Mutating a minibinder against Clostridium SigX

The target is the RNA polymerase sigma factor SigX from Clostridium.

Target sequence: MKIGEQNLAEEIKNRNSDALEYAIDNYGKLIYKIVYSILNSFGDKESIQECVSDVFTSVWYNIKTYDNEKASFKSWIIAISKYKAIDYRKKLMKNSNIENINDYNIAALNETEEYILAAENKDEIIKIIKELGIVDCEIFIRRYFLEESIENIARSLGLTRQAIDNRLWRGRKRLKEKMISKVKKERI

Starting binder: SEELREIFDAKAESMARRLAELVREAREAGGEERERALQEVYDYGFQFTLFLHISKDILEEEEEEEEQ

A model of the two together, with the target as the first chain:
């Protein structure tokens, strides 16, 4: 059976090793960049590669918890990547005696700005987010791509949780309005 | 609302199909062209992930308002 996006998760559930190879070939670089963005300041190359390997091992053993009604497979492995990388970073920070919770997000913040600068504006999602301004764009990337808690973002930026919530709400409203307007124009 | 969900679901499906196409093209490319194609996969995947997570909150927010 040929492995493709439509059957990838089911074939991993069926323990088809060709499906795991497909996932590595097609998502490996993305996972590597995510892990690198979190571990770069704390781990060496070997630690980063080990974490990437653990991500795919976790996919293999935890695929039965994946629910395609709740999330895409891509979103699911990205979440595993972040959690694994954060766990590795905590271990590395213990060895370096770094205990500040704000340090938890320093490498992610730098990579957030790199993602913003490097992303091509070919799809309207990143364009809309960039139009919110630098601070709100950072908050959106950290909340929705890096899945940081609102409390961590607020503490890191010196803002209240309510201020972060309000900024997120306004940005979501802007995206919703843009999406509705665009679809109605295209259908006329 | 149901119209909003249909709009966001259609966009998500369009983005997923485009991402799958980019992955296929990167797998078939060779040499330096493969590296550029893989970067395109990453950039589009970044936007797709943002869209999915943001739209989830938007749709949940709309459902809460309708229940009031």
């Amino acid at each position: 059976m040929k492995i493709g996006e439509q059957n990838l998760a089911e074939e991993i559930k069926n323990r088809n090793s060709d499906a795991l190879e497909y996932a590595i070939d097609n998502y490996g670089k993305l996972i590597y960049k995510i892990v690198y963005s979190i571990l770069n300041s704390f781990g060496d190359k070997e630690s980063i590669q080990e974490c990437v390997s653990d991500v795919f091992t976790s996919v293999w053993y935890n695929i039965k918890t994946y629910d395609n009604e709740k999330a895409s497979f891509k979103s699911w492995i990205i979440a595993i990547s972040k959690y694994k990388a954060i766990d590795y970073r905590k271990k590395l920070m213990k060895n370096s005696n770094i205990e500040n919770i704000n340090d938890y997000n320093i490498a992610a913040l730098n990579e957030t700005e790199e993602y913003i600068l490097a992303a091509e504006n070919k799809d309207e999602i990143i364009k809309i987010i960039k139009e919110l301004g630098i601070v709100d764009c950072e908050i959106f990337i950290r909340r929705y791509f890096l899945e940081e808690s609102i409390e961590n973002i607020a503490r890191s930026l010196g803002l209240t949780r309510q201020a972060i919530d309000n900024r997120l709400w306004r940005g979501r409203k802007r995206l919703k309005e843009k999406m509705i307007s665009k679809v109605k124009k295209e259908r006329i | 609302s149901e119209e909003l969900r249909e709009i966001f679901d259609a966009k998500a499906e369009s983005m997923a199909r485009r991402l799958a196409e980019l992955v296929r093209e990167a797998r078939e490319a060779g040499g330096e062209e493969r590296e550029r194609a893989l970067q395109e996969v990453y950039d589009y995947g970044f936007q797709f992930t943002l869209f999915l997570h943001i739209s989830k909150d938007i749709l949940e927010e709309e459902e809460e308002e309708e229940e009031q």

All structures and binding effects here were predicted from modelled interfaces, and none was measured.

The first step was F48E, in the binder's second helix, where the phenylalanine had no steady target contact. Following this mutation, predicted binding was enhanced, and the variant became the current lead. The glutamate had no steady partner either, but the pose shifted and binder I7 picked up target M179. A polar group may suit this spot near target R89 better than an aromatic ring.

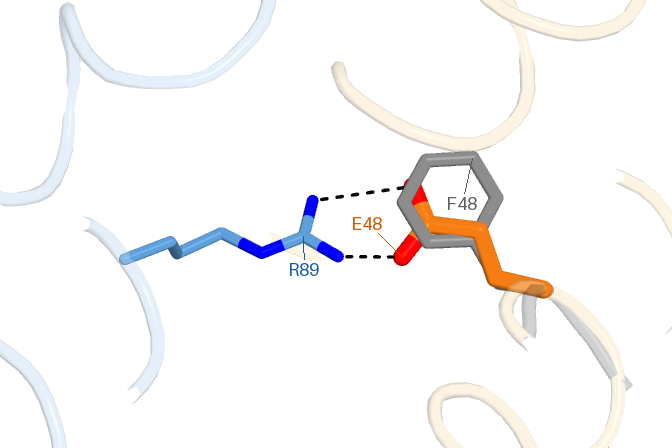
F48E near target R89, with the old binder laid onto the new pose, the old side chain in gray, the new one in orange and target residues in blue. Throughout, dashed lines are the polar contacts of just the one model drawn; a bond that most other predictions lack is treated as absent in the text.

Next, E48Q took the charge off that unpartnered glutamate. Basically, this pushed predicted binding nowhere, and E48 stayed. The pose shifted again and the glutamine hydrogen-bonded to target R89, so a neutral polar group seemed an adequate substitute.

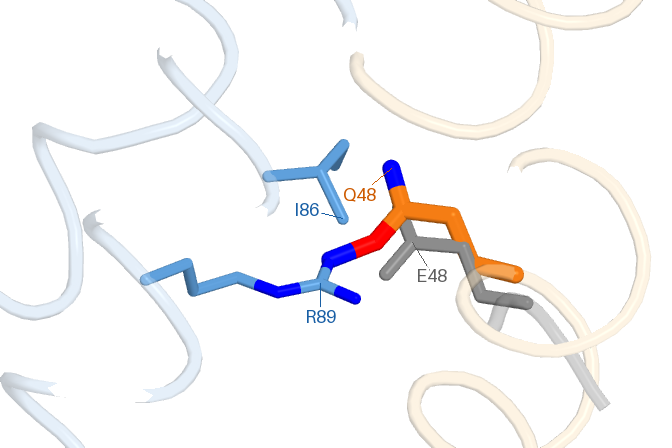
E48Q with target I86 and R89.

R5I replaced a first-helix arginine that had no steady hold on the target. Introducing it was predicted to leave binding intact, and the lead was unchanged. The isoleucine found no partner either, which probably explains the tolerance.

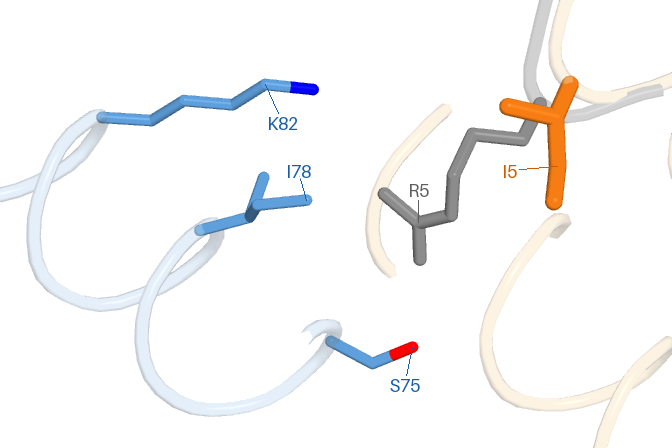
R5I with target S75, I78 and K82.

F46Q changed a second-helix ring that lay against target Y115, I126, I141 and F145. With glutamine in place, the model suggested weaker binding, so F46 stayed. Only the F145 contact survived. A smaller, polar side chain was presumably a poor match for this greasy patch.

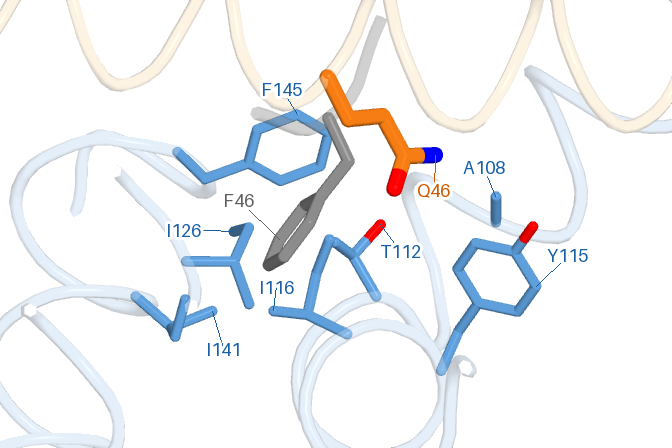
F46Q with target residues including Y115, I126, I141 and F145.

Farther along that helix, I58Y replaced an isoleucine nestled against target R172, L175 and K176. Following the swap, predicted binding was greatly reduced, and I58 was retained. The variant could not be placed on the target with confidence. My guess is that tyrosine was too bulky for a spot where isoleucine met leucine and the carbon stems of two basic residues.

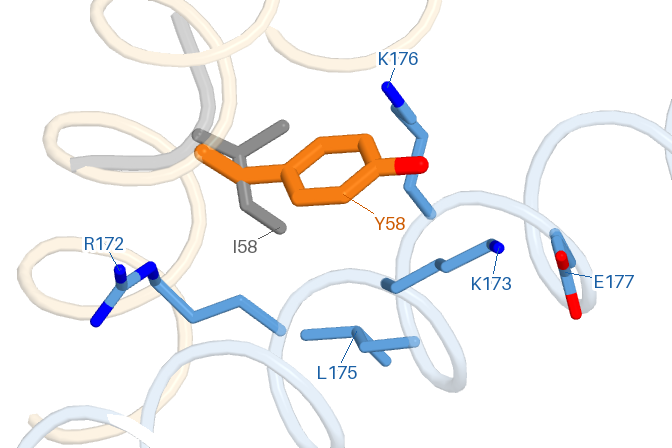
I58Y laid onto the earlier design's pose, with target residues including R172, L175 and K176.

L52I swapped in an isomer at a second-helix position with no consistent target contact. Basically, computed binding stayed level, and the lead kept its leucine. The pose moved, but isoleucine also lacked a steady partner, so the different branching apparently mattered little.

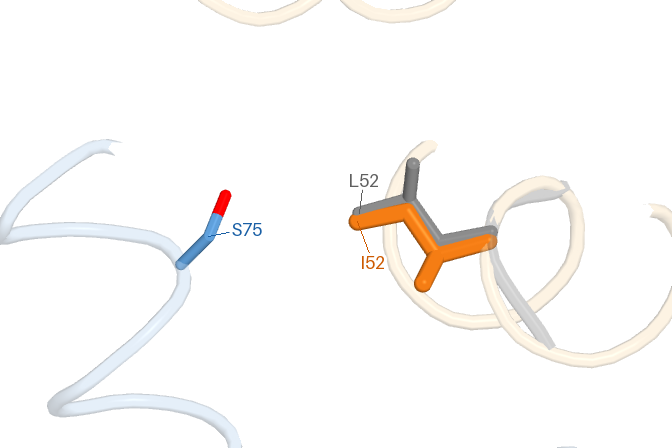
L52I near target S75, with the old binder laid onto the new pose.

Back in the first helix, R27Q replaced an arginine that only grazed target S41. Introducing glutamine left expected binding about the same, and it was not carried forward. The pose shifted and the faint contact disappeared, suggesting that it had contributed little.

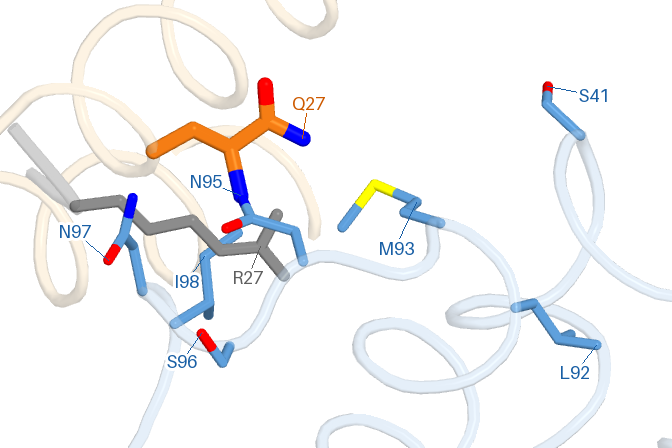
R27Q with target residues including S41, N97 and I98.

F51L shrank a second-helix side chain that rested on target I125 and M179. With leucine there, the binder was predicted to bind far worse, and F51 stayed. No reliable binding pose emerged. Since leucine is also hydrophobic, the site probably needed the size or flat shape of the ring.

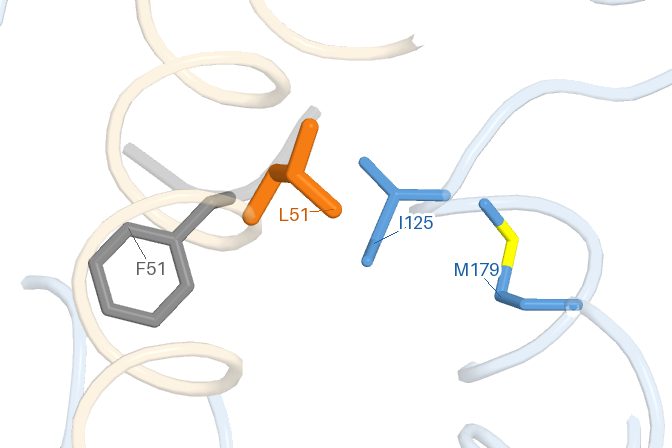
F51L with target I125 and M179.

E61D shortened an acid, late in the second helix, that formed a salt bridge with target R172. Following this mutation, modelled binding was enhanced, and the current lead now carried E48 and D61. Aspartate kept the bridge, and binder D57 came to rest against R172 too. Binder I7 lost target M179 and I180, while binder K11 no longer sat near the like charge of target K182. The shorter acid may have seated R172 better, though the relieved repulsion could also have helped.

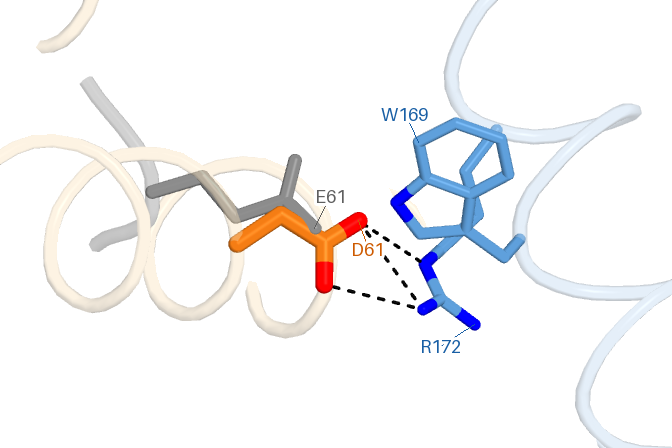
E61D with target W169 and R172.

T49R put a long, charged side chain where a second-helix threonine touched target F145. Basically, it pushed predicted binding downward, and T49 stayed. Yet the arginine kept that contact, hydrogen-bonded to the F145 backbone and formed a salt bridge with target E147. The contacts don't explain the loss, although immobilizing and desolvating an arginine can cost more than its bonds repay.

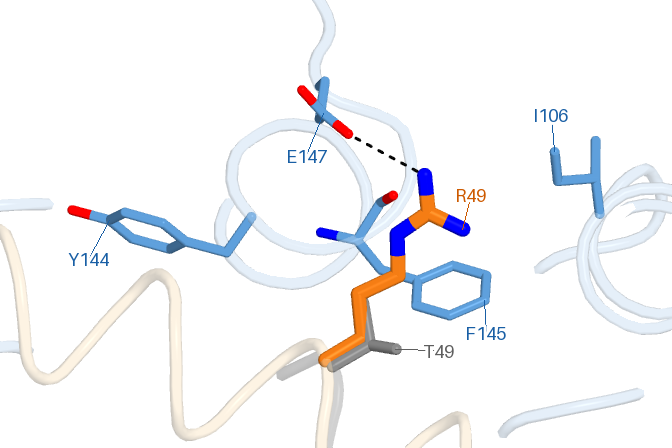
T49R with target I106, Y144, F145 and E147.

Y42R replaced a second-helix tyrosine that in the current lead leaned on target I101 and Y104. Introducing arginine raised predicted binding, so R42 joined E48 and D61 in the lead. It merely brushed I101. The tyrosine's packing was apparently dispensable, but the contacts leave the gain unexplained.

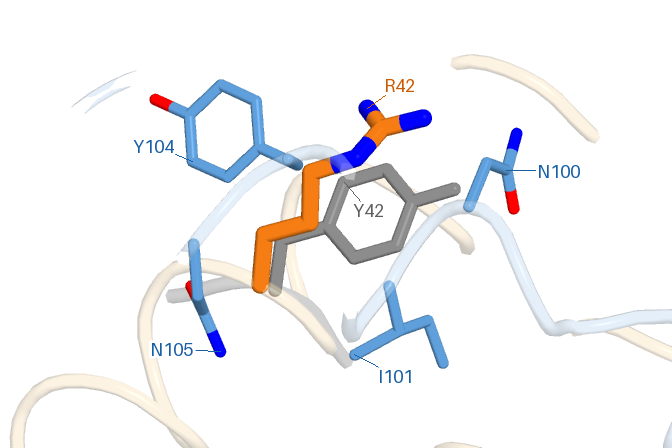
Y42R with target N100, I101, Y104 and N105.

E48Y revisited the binder's glutamate at 48, which by now formed a salt bridge with target R89. With tyrosine in place, the computed outlook was weaker binding, and E48 stayed. The ring found no steady partner and the pose shifted. Binder E13 lost its bridge to target K82, A16 came off target I38, and A20 lost its backbone hydrogen bond to target S41. The pairing with R89 may have helped hold the first helix in position.

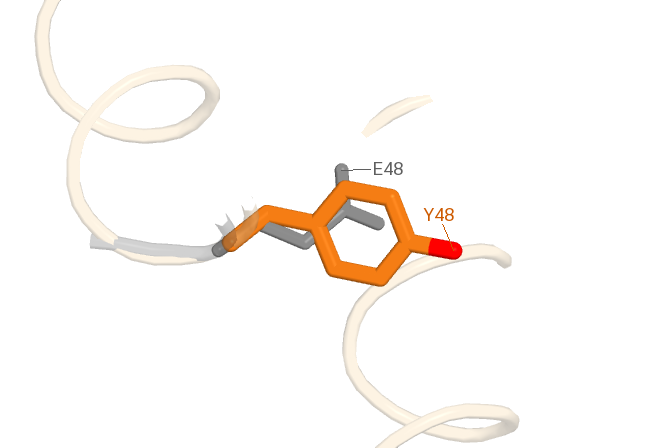
E48Y with the old binder laid onto the new pose and no target residue close enough to draw.

D61N neutralized the aspartate paired with target R172 while keeping its shape. Following this change, predicted binding fell sharply, and D61 was kept. Asparagine hardly reached R172, which bridged to binder D57 instead. Binder K11 gained target M179, but the links from binder A20 to target S41 and binder L50 to target I129 were lost. As both acids had fared better, negative charge at 61 was likely the key.

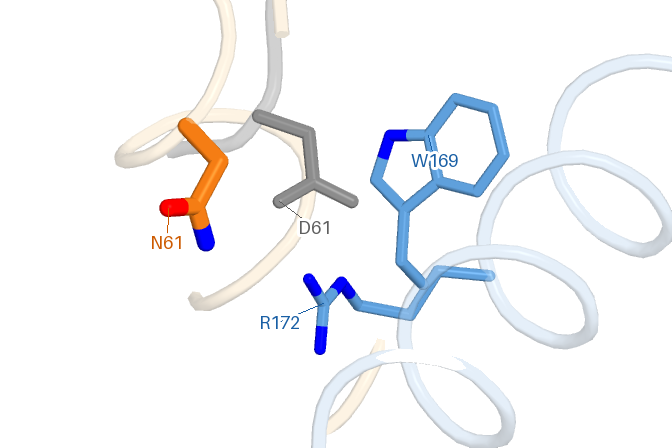
D61N with target W169 and R172.

Q39Y replaced a second-helix glutamine with no regular target partner. Basically, expected binding went down, and Q39 stayed. Tyrosine made no steady contact either, while binder L4 lost target K176 and binder L52 lost target I86. The effect may have been indirect, since nothing at position 39 accounts for it.

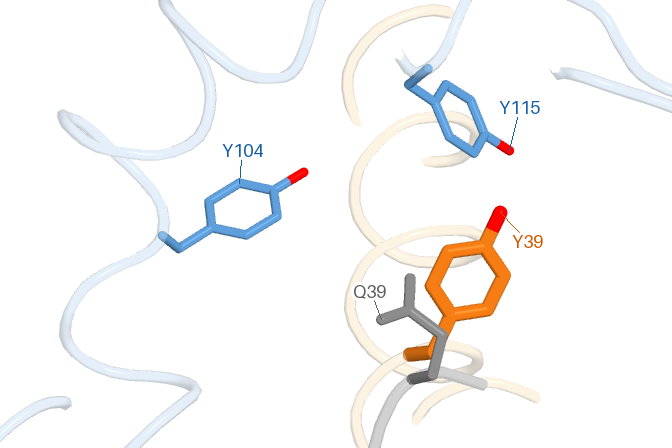
Q39Y with target Y104 and Y115.

E62W changed a second-helix glutamate that both lay along target K176 and formed a salt bridge with it. Introducing tryptophan lowered predicted binding by a large margin, so E62 remained. The ring had no lasting contact, and binder E3 lost its bridge to target R187. New contacts from binder A20, D57 and I58 to target F42, R172 and L175, respectively, did not compensate. The lysine probably needed an acidic partner.

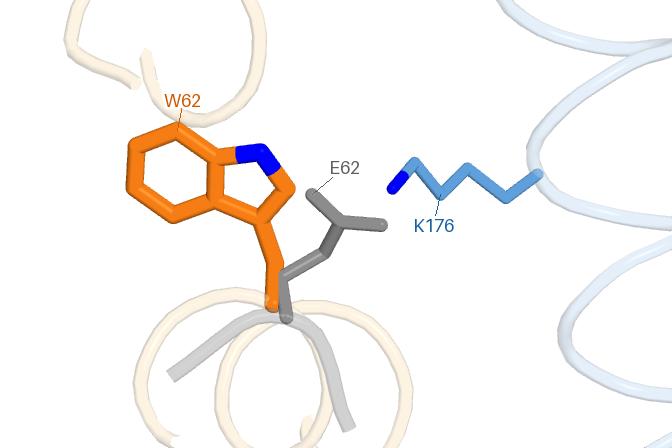
E62W with target K176.

L38P put proline into the second helix, where leucine made only glancing contact with target I98. With this mutation, the binder was modelled as binding worse, and L38 stayed. Proline just skimmed target I101. It lacks the backbone NH used in helical hydrogen bonds, so a disturbed helix seems likelier than a lost contact.

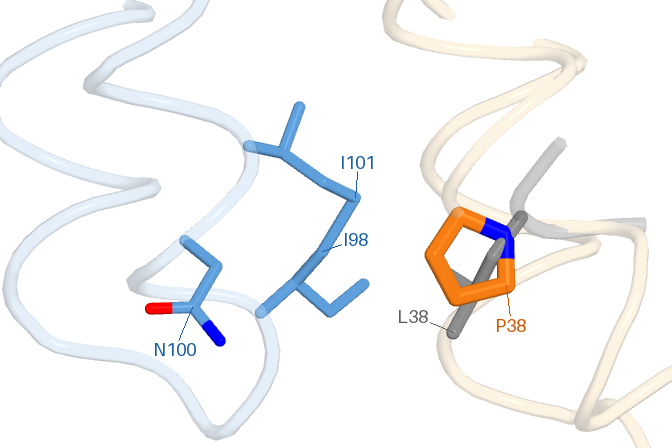
L38P with target I98, N100 and I101.

Q47N shortened a second-helix glutamine that touched target D123, I125 and I126 and hydrogen-bonded to the I126 backbone. Following the mutation, predicted binding was essentially unaltered, and the lead kept Q47. Asparagine sat against target E124 and bonded to the backbones of I125 and I126, so either amide could apparently do the job.

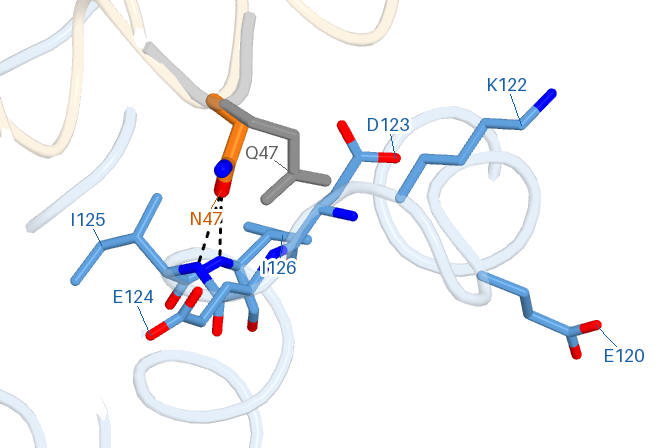
Q47N with target residues including D123, E124, I125 and I126.

E48A cut the glutamate bridging to target R89 down to a methyl group. Basically, it pushed computed binding downward, and E48 stayed. Alanine had no steady contact, and the binder took a different pose. Since phenylalanine and tyrosine also trailed glutamate while glutamine had matched it in an earlier lead, a polar group able to reach R89 seemed more important than size alone.

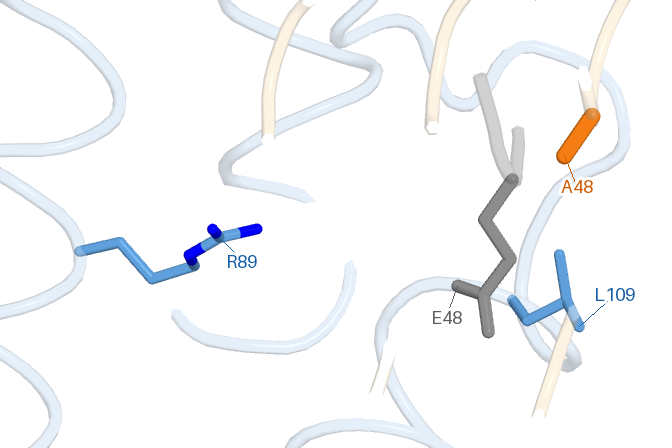
E48A with target R89 and L109.

The best design overall combined F48E, E61D and Y42R. It was predicted to bind far better than the starting binder, with a confidently modelled interface.

Final binder: SEELREIFDAKAESMARRLAELVREAREAGGEERERALQEVRDYGFQETLFLHISKDILEDEEEEEEQ

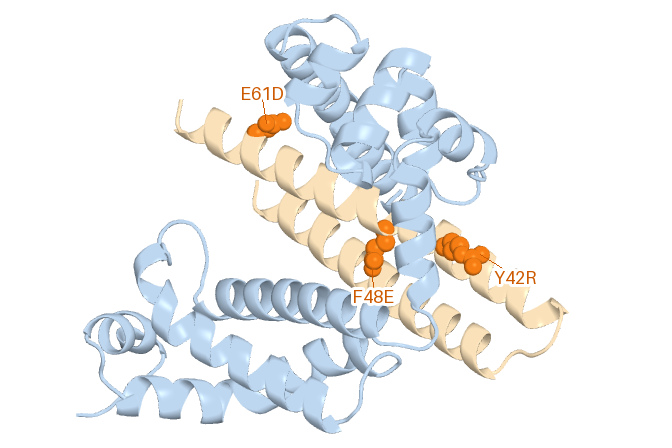
The final complex, with the target in pale blue, the binder in pale orange and side chains that differ from the start as orange spheres.

For this target, the predictions favor a hydrophobic face on the binder's second helix. That means phenylalanine at 46 against target I126, I141 and F145, phenylalanine at 51 against target M179, and a compact isoleucine at 58 against target R172 and K176. Binder L50 and I54 extend that face around target I129 and Y144, and L4, I7 and F8 add packing from the first helix, though none of these was mutated.

Around that core, the predictions favor partners for the target's basic residues: aspartate at binder 61 for R172, glutamate at 62 for K176, and glutamate or perhaps glutamine at 48 for R89. Either amide suits 47, and arginine is preferred over tyrosine at 42 for unclear reasons. Positions 5, 27 and 52 each tolerated the one substitution tried.

The models argue most strongly against shrinking F51, enlarging I58, or removing the acids at 61 and 62. They also disfavor glutamine at 46, aromatics or alanine at 48, tyrosine at 39, proline at 38, and arginine at 49 despite its extra bonds.